# Substitutions in an antibody Fv designed against a Listeria DUF3284 domain-containing protein

Target, a DUF3284 domain-containing protein from Listeria (possibly one domain of it): MIPIKKIHLFLDKFFGEIQNYTEKDYGKRFDGIENMANESILQEMKGAGSEVETASHNIEFENKLTGLTVYQDREKPLHFFIKMELEYHTKTFENKSYFLAEVTLQKQKEDYFMTNYTALGSIQQTTEA

Starting Fv, numbered sequentially along each chain: VH: EVKLLESGPGLVQPSQTLSLTCTVSGFDVTEYFISWVRQPPGKGLEWIAAIDFEEETEYNSALKSRLSINRDTSKSQVFLKMNSLQTEDTAIYFCTRAPFFSTDDYWGPGTMVTVSS VL: DIQMTQSPPSLSASLGDKVTITCQASQDINEYLAWYQQKPGKAPRQLIRYATRLDLGTPSRFSGSGSGRDFSFSISNVASEDIASYYCLQLYGELTFGAGTKLEIK

Predicted starting complex, target first:
């Protein structure tokens, strides 16, 4: 059994689907992860991105998840703090940031399911193209 | 700059114990998985062990009885020990930073270990 | 134990060709498969994660497909810098590399 490897793979797949996109596939970010989290979590994340979806018809852009660090809460099983490294760019602009969140997972057979998600905020690294 | 560098004995005799060190720099060893992968000359890659950011360990099941992995965070080092060496353990040994868990892929240049009988 | 059957063991291609390498798992591994490139005398490099997702810096002429048990890796417009051995890695269970495919240029 390799639970910590599978937890990391689960989180990397989940946030990789959400955070790796271009203007062409932004609206499809949730298609591969609908069975990985409670519907309320997915709806919260979809609502947070509505402004980006509107802009996708007007400019070319790309967002990349370039790092994922997972910190286990030693006092709560299957509760994690995560730090995502994100790079966003267009033809004229580039931005690096950290996005911080906490999550709770539930084990289901040989895999996991996200039952809680709380966005903690973002920190700008201020990299200009 | 992220770097990993393996060091070890080069030549060892059968039945002896191999001790390898992976020295890392440019990142906090407690935040990533570190794995050992070996490659016999002219052959393919074989994963052998890993240690995560919580010091949880994982071993190749065929080798598990002979392996141990641990780390010293104050020296930014990860250690691999392999007991009861055989000539089939001759290989280049690589350490790598979690190439299968994160978006980044970093490897050391590898160190050759020859087990001669 | 999960076995990975990679084929072919070697491949010869001309510059500009499209080549395809396959890996088959002995059981369903979902999408937990990566593809690695190893140039002669160098450490391996991950090109693709989760079967289809290109890693940062992987040229777009590389692609991966498949899920479950059957996986493919393709290089379109093969270039001289693509001379390497290629390996799949399954991550569903105990980490297991395929046997590898050596790509040579005619």
């Amino acid at each position: 059994m390799i639970p910590i490897k599978k937890i990391h793979l689960f989180l990397d797949k989940f946030f990789g689907e959400i955070q790796n996109y271009t203007e062409k596939d932004y609206g499809k970010r949730f298609d591969g992860i609908e069975n990985m989290a409670n519907e309320s979590i997915l709806q919260e994340m979809k609502g947070a991105g509505s402004e980006v979806e509107t802009a996708s018809h007007n400019i070319e852009f790309e967002n990349k998840l370039t790092g994922l660090t997972v910190y286990q809460d030693r006092e709560k099983p299957l509760h994690f703090f995560i730090k995502m490294e994100l790079e966003y760019h267009t033809k004229t602009f580039e931005n690096k940031s950290y996005f911080l969140a906490e999550v709770t997972l539930q084990k289901q057979k040989e895999d996991y399911f996200m039952t809680n998600y709380t966005a903690l905020g973002s920190i700008q690294q201020t990299t200009e193209a | 700059e992220v770097k990993l560098l393996e060091s070890g004995p080069g030549l060892v005799q059968p039945s002896q114990t191999l001790s390898l060190t992976c020295t890392v720099s440019g990142f906090d060893v407690t935040e990533y998985f570190i794995s050992w992968v070996r490659q016999p000359p002219g052959k393919g890659l074989e994963w052998i062990a890993a240690i995560d950011f919580e010091e949880e360990t994982e071993y190749n099941s065929a080798l598990k009885s002979r392996l141990s992995i641990n780390r010293d965070t104050s020296k930014s080092q990860v250690f691999l020990k392999m007991n009861s060496l055989q000539t089939e353990d001759t290989a280049i040994y690589f350490c790598t930073r979690a190439p299968f868990f994160s978006t980044d892929d970093y490897w050391g240049p590898g160190t050759m270990v020859t087990v001669s009988s | 134990d999960i076995q990975m059957t990679q084929s072919p063991p070697s491949l010869s291609a001309s510059l500009g060709d499209k080549v395809t390498i396959t890996c088959q798992a002995s059981q369903d591994i979902n999408e937990y498969l990566a593809w690695y490139q190893q140039k002669p005398g160098k450490a391996p490099r991950q090109l693709i994660r989760y079967a289809t997702r290109l890693d940062l810096g992987t040229p777009s002429r590389f692609s991966g497909s498949g899920s479950g048990r059957d996986f493919s890796f393709s290089i379109s417009n093969v270039a001289s810098e693509d001379i390497a051995s290629y390996y799949c890695l399954q991550l569903y269970g105990e980490l297991t590399f395929g046997a590898g495919t050596k790509l040579e240029i005619k």

All structures and effects on binding described here are computed predictions, not measurements.

1. Heavy-chain p.Glu31Pro, in CDR-H1, has a predicted outcome that is, in a word, worse. Proline removes a negative charge and restricts the loop backbone, but neither the starting Fv nor this variant is placed reliably on the target, so contacts cannot explain the decline. The starting Fv remains the parent sequence, the best design so far, on which the next variant is built.

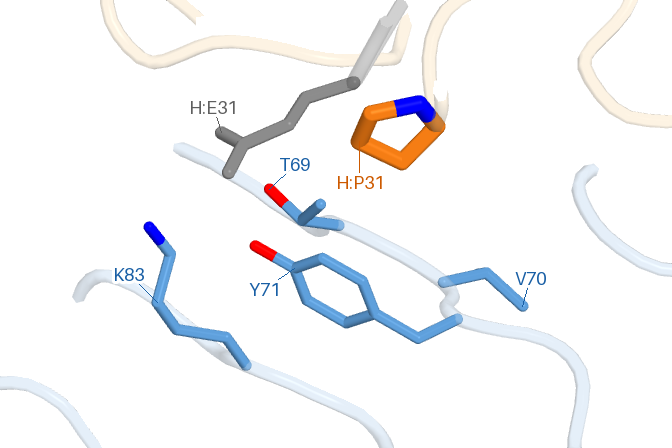
Heavy-chain p.Glu31Pro, with the old side chain in gray, the new one in orange, and target Thr69, Val70, Tyr71 and Lys83 in blue. In every panel, a dashed line is a polar contact in that particular model; some don't hold up in repeat predictions, and the text doesn't count them.

2. With heavy-chain p.Glu31Asn in CDR-H1 and p.Glu58Lys in CDR-H2 installed, the Fv is predicted to be an inferior binder. One acid becomes a neutral amide and the other a positively charged side chain. The binding position is still uncertain, and the effects of the two substitutions cannot be separated. Neither is kept.

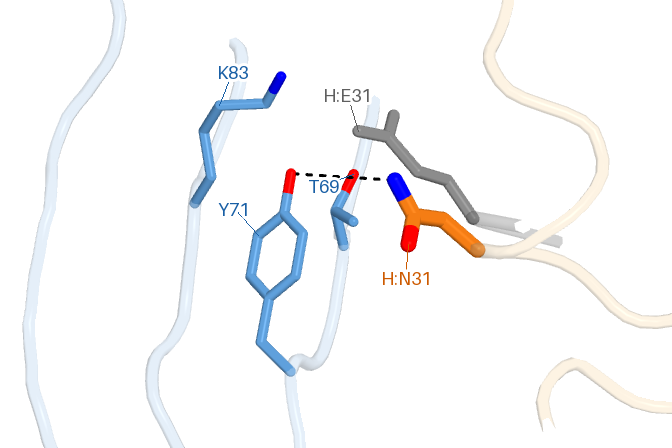
Heavy-chain p.Glu31Asn, shown with target Thr69, Tyr71 and Lys83.

3. In the variant with heavy-chain p.Glu31Phe and p.Phe53Ala, modelled recognition of the target is poorer than in the parent sequence. CDR-H1 gains an aromatic ring while CDR-H2 loses one. Without a dependable complex, it is unclear which change matters, and both are dropped.

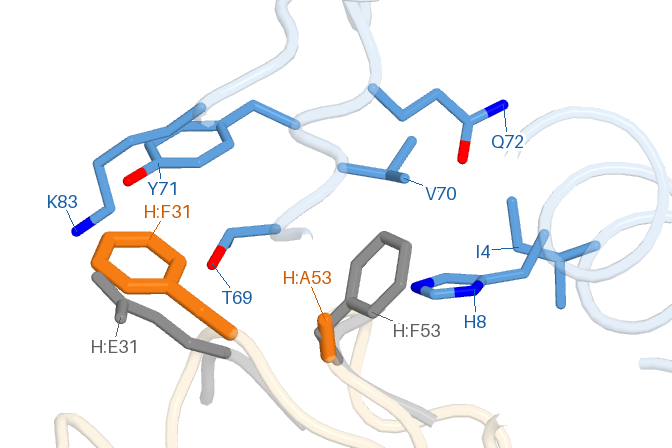
Heavy-chain p.Glu31Phe and p.Phe53Ala, with target Ile4, His8, Thr69 to Gln72 and Lys83.

4. Summed up in a word, the computed effect of light-chain p.Tyr32Asp, in CDR-L1, is neutral. A short acid replaces a large aromatic side chain, but the Fv has no settled position with either, so the result says little about what this site needs. The parent sequence is unchanged.

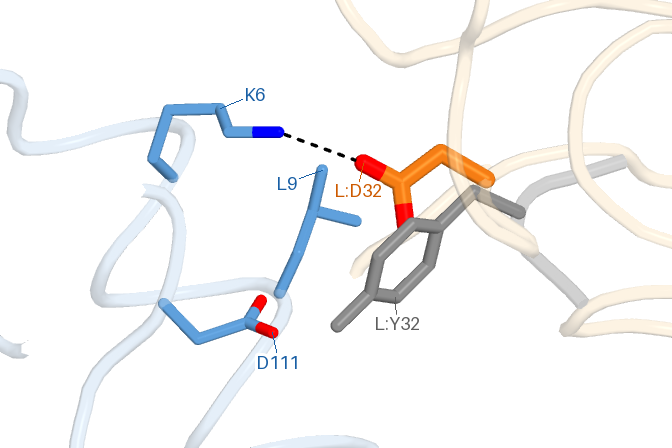
Light-chain p.Tyr32Asp, shown with target Lys6, Leu9 and Asp111.

5. With light-chain p.Tyr32Asn installed, the Fv is expected to bind less well than the parent sequence. Asparagine is close to aspartate in size but uncharged. No trustworthy contacts are available to explain why the two fare differently, and tyrosine stays.

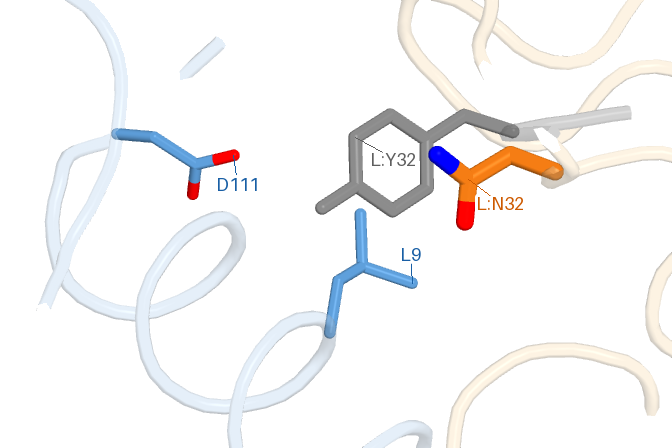
Light-chain p.Tyr32Asn, shown with target Leu9 and Asp111.

6. In the variant combining heavy-chain p.Glu31Ser and p.Glu54Asn with light-chain p.Arg49Phe and p.Arg53Asn, predicted recognition is poorer than in the parent sequence. The substitutions remove acids from CDR-H1 and CDR-H2, and arginines from the light-chain framework and CDR-L2. Placement remains unreliable and no single substitution can be blamed. None is carried forward.

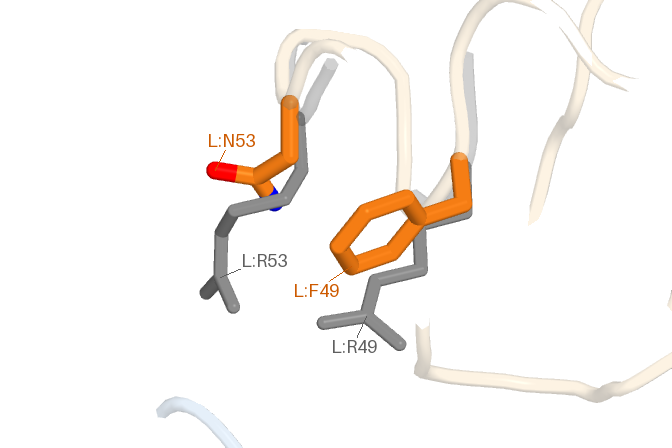
Light-chain p.Arg53Asn and p.Arg49Phe, with the old binder superimposed on the new pose and no target residue near enough to draw.

7. For heavy-chain p.Phe53Met together with light-chain p.Tyr32Leu, p.Arg49His and p.Arg53Glu, the prediction in a word is worse. Rings in CDR-H2 and CDR-L1 give way to nonaromatic hydrophobic side chains, and the region around CDR-L2 becomes more negative. The complex is too uncertain to supply a reason, and the parent sequence stands.

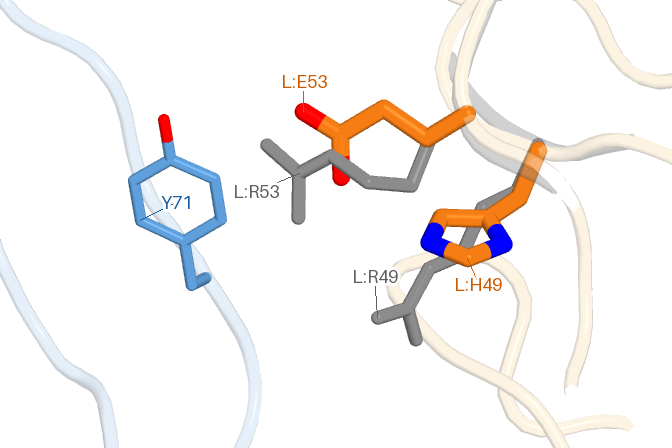
Light-chain p.Arg53Glu and p.Arg49His with target Tyr71, the old binder being superimposed on the new pose.

8. With heavy-chain p.Glu56Ser and p.Ser102Lys and light-chain p.Tyr32Phe and p.Arg49Thr installed, the Fv is modelled as an inferior binder. CDR-H2 loses an acid, CDR-H3 gains a long basic side chain, CDR-L1 loses a hydroxyl and the light-chain framework loses a positive charge. Again there are no reliable contacts to interpret, and the set is discarded.

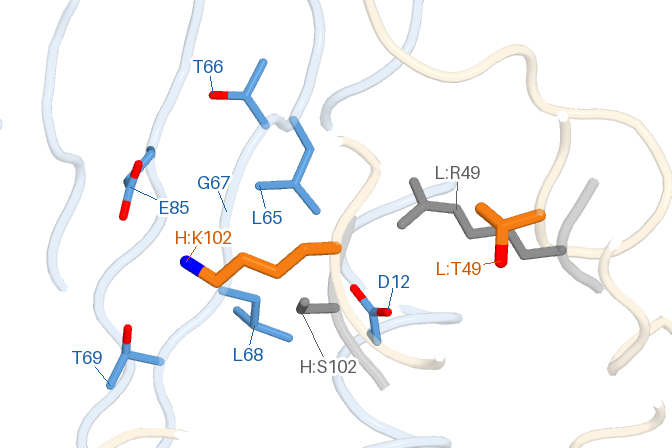
Heavy-chain p.Ser102Lys and light-chain p.Arg49Thr, with target Asp12, Leu65 to Thr69 and Glu85.

9. In the heavy-chain p.Phe101Ile variant, predicted recognition of the target is improved over the parent sequence. The Fv has no dependable placement with phenylalanine at this CDR-H3 position, whereas isoleucine lies in light contact with Leu9 and Asp12 on a target helix. Such slight contact hardly explains the gain. The smaller, branched side chain may instead let the loop fit against the target more easily than the ring does. This variant becomes the parent sequence.

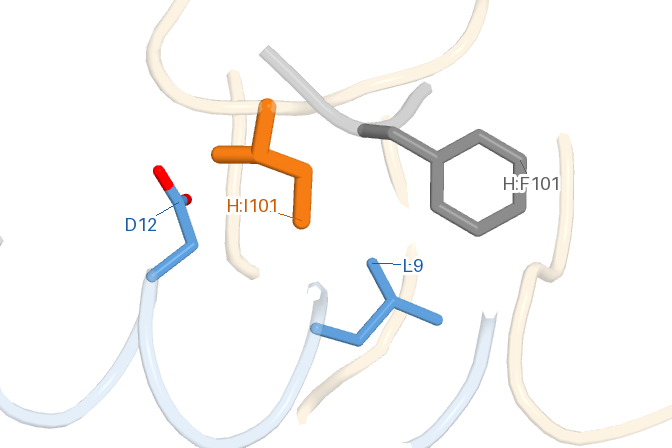
Heavy-chain p.Phe101Ile with target Leu9 and Asp12, the old binder being superimposed on the new pose.

10. Light-chain p.Tyr32Asn, now made on the new parent sequence, is in short predicted to be far worse. The tyrosine lies against target Leu9 and Lys13, and with asparagine the Fv can no longer be placed with confidence. A broad ring can cover a leucine and the hydrocarbon stem of a lysine, which a short amide does poorly. Lost packing is therefore a plausible cause here, although it does not explain why aspartate is tolerated in the unsettled starting Fv. Tyrosine is retained.

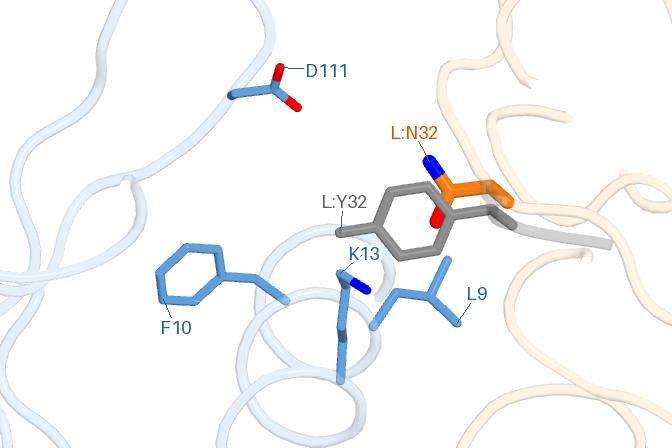
Light-chain p.Tyr32Asn, shown with target Leu9, Phe10, Lys13 and Asp111.

11. With heavy-chain p.Phe53Tyr and light-chain p.Asn30Arg installed, the Fv is predicted to be a far superior binder. In CDR-H2, heavy-chain Phe53 rests against target Ile4. Tyrosine keeps that contact, adds packing against target Val70 and hydrogen-bonds to its backbone, linking the loop to a strand as well as the helix. In CDR-L1, light-chain Asn30 only grazes target Lys13 and Asp111. The longer arginine lies against target Asp111 and forms a salt bridge with it, although it also brings positive charge near target Lys13. Elsewhere, heavy-chain Glu58 gains packing and a salt bridge with target Lys5, and the backbone of heavy-chain Phe100 hydrogen-bonds to target His8. Packing is lost between heavy-chain Thr103 and target Gly67 and between light-chain Tyr32 and target Leu9, as is the hydrogen bond from the light-chain Leu91 backbone to target Lys5. The new polar contacts probably outweigh these losses, but neither substitution can be credited alone. Both enter the parent sequence.

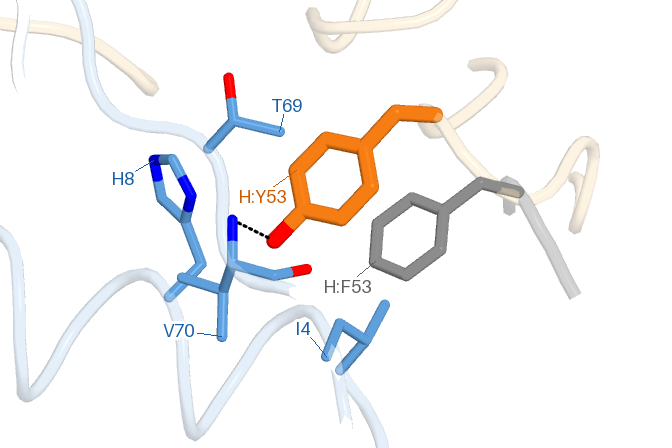
Heavy-chain p.Phe53Tyr, shown with target Ile4, His8, Thr69 and Val70.

12. In the variant with heavy-chain p.Phe100Thr and light-chain p.Tyr92Arg, computed recognition is far poorer than in the parent sequence. In CDR-H3, heavy-chain Phe100 lies against target Lys5 and hydrogen-bonds through its backbone to target His8, while threonine only packs against that histidine. In CDR-L3, light-chain Tyr92 brushes target Lys6 and Glu110, and arginine forms a salt bridge with the latter. Heavy-chain Ile101 and Ser102 pick up contacts with target Asp12, and heavy-chain Thr103 with target Thr66. However, heavy-chain Phe33 loses its packing against target Lys5, and light-chain Tyr50 its hydrogen bond to target Asp12. Losing aromatic cover on target Lys5 may cost more than the new contacts return, though the substitutions are not tested separately. Neither is kept.

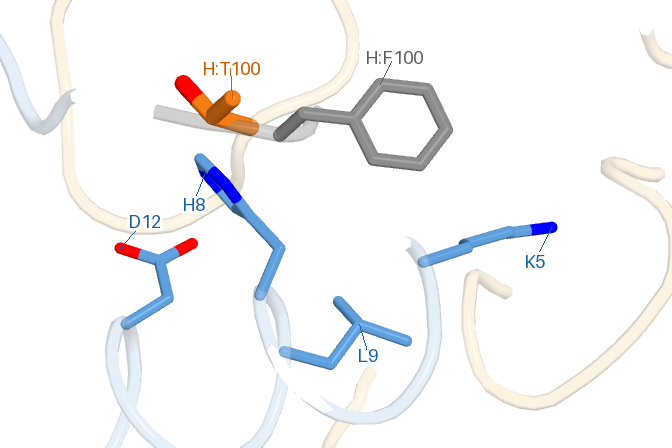
Heavy-chain p.Phe100Thr, shown with target Lys5, His8, Leu9 and Asp12.

13. The one-word prediction for heavy-chain p.Glu54Gln with light-chain p.Leu91Ile is worse. In CDR-H2, the glutamate has no persistent target contact, and glutamine only skims target Ile4 and Gln72. In CDR-L3, leucine and isoleucine both sit against target Leu9. These local contacts do not explain the decline, although heavy-chain Glu58 also loses its packing against target Lys5, which may reflect a small unfavorable shift. The parent sequence stays as it is.

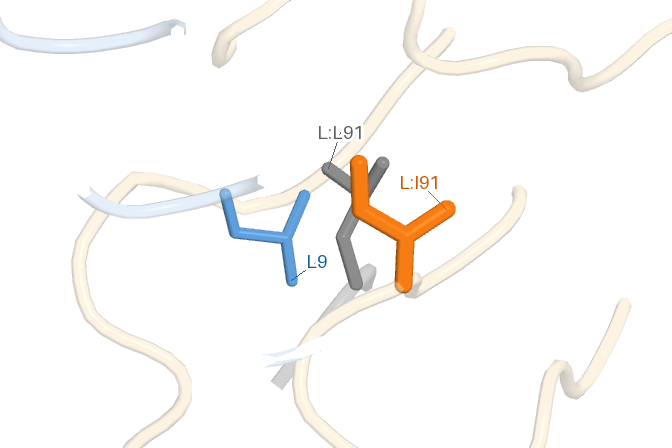
Light-chain p.Leu91Ile, shown with target Leu9.

14. With heavy-chain p.Glu56Tyr installed, the Fv is expected to be an inferior binder. Neither side chain at this CDR-H2 position holds a consistent contact with the target. The effect appears indirect: heavy-chain Phe33 no longer packs against target Lys5, and the heavy-chain Phe100 backbone loses its hydrogen bond to target His8. This variant does not replace the parent sequence.

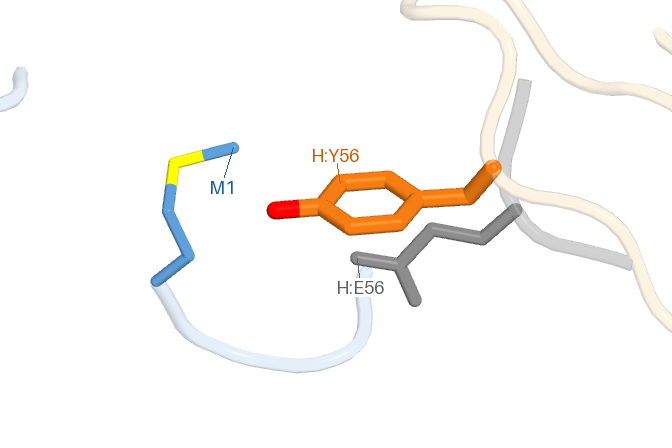
Heavy-chain p.Glu56Tyr, shown with target Met1.

15. In the variant combining heavy-chain p.Glu31Asp, p.Glu54Gln and p.Glu56Tyr with light-chain p.Glu31Asp, predicted recognition is improved over the parent sequence. Heavy-chain Glu31 forms a salt bridge with target Lys83 but sits near the like-charged target Glu85. The shorter aspartate keeps that bridge and its own backbone hydrogen bond to target Thr69 while avoiding the acid, at the cost of packing against target Thr69 and a hydrogen bond to target Tyr71. Heavy-chain positions 54 and 56 previously lack lasting contacts. Now the glutamine grazes target Met1 and Val70 to Gln72, and the tyrosine rests against target Met1. In CDR-L1, light-chain Asp31 keeps the glutamate's salt bridge with target Lys13 but not its packing. Light-chain Tyr32 regains target Leu9, and light-chain Arg53 hydrogen-bonds to the target Lys13 backbone. Heavy-chain Asp104 loses a salt bridge with target Lys64, and light-chain Arg30 its packing against target Asp111. Relief of charge repulsion is a plausible contributor, but no substitution is isolated. Heavy-chain Gln54 and Tyr56 each appear in an earlier, poorer variant, so they may either depend on context or be costs that the others offset. All four are carried forward.

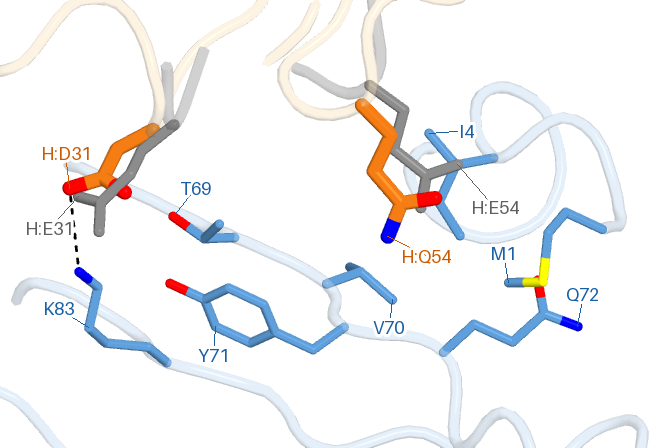
Heavy-chain p.Glu31Asp and p.Glu54Gln, with target Met1, Ile4, Thr69 to Gln72 and Lys83.

Variant 15 is the best design overall, with a confidently modelled interface and far better predicted binding than the starting Fv. It carries heavy-chain p.Glu31Asp, p.Phe53Tyr, p.Glu54Gln, p.Glu56Tyr and p.Phe101Ile, and light-chain p.Asn30Arg and p.Glu31Asp.

Final Fv: VH: EVKLLESGPGLVQPSQTLSLTCTVSGFDVTDYFISWVRQPPGKGLEWIAAIDYQEYTEYNSALKSRLSINRDTSKSQVFLKMNSLQTEDTAIYFCTRAPFISTDDYWGPGTMVTVSS VL: DIQMTQSPPSLSASLGDKVTITCQASQDIRDYLAWYQQKPGKAPRQLIRYATRLDLGTPSRFSGSGSGRDFSFSISNVASEDIASYYCLQLYGELTFGAGTKLEIK

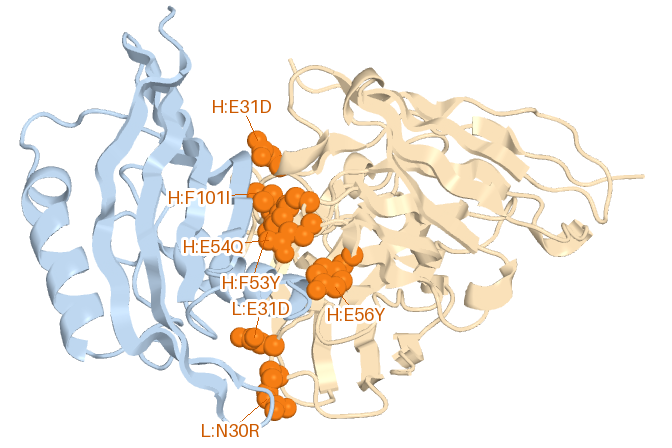
The whole final complex, with the target in pale blue, the binder in pale orange and side chains that differ from the start as orange spheres.

The predictions favor a binder that spans the target's N-terminal helix and the neighboring strands. On the helix, they favor aromatic side chains: heavy-chain Phe33 and Phe100 against target Lys5 and His8, light-chain Tyr32 against target Leu9 and Lys13, and light-chain Tyr50 against target Asp12 and Lys13. Toward the strands, they favor a ring with a hydroxyl at heavy-chain position 53, reaching the target Val70 backbone, and a branched aliphatic side chain at heavy-chain position 101. Isoleucine there ends up against target Thr66 to Leu68 and is the only substitution that improves predicted binding when tested alone.

Around this packing, the favored design matches charges. Heavy-chain Asp31 and Glu58 pair with target Lys83 and Lys5, respectively, and light-chain Asp31 with target Lys13. Light-chain Arg30, Arg49 and Arg53 pair with target Asp111, Asp12 and Glu17, in that order. The predictions argue against asparagine at light-chain position 32, phenylalanine at heavy-chain position 101 and changes that loosen packing around target Lys5. More tentatively, they favor keeping heavy-chain position 31 acidic, but short enough to stay clear of target Glu85.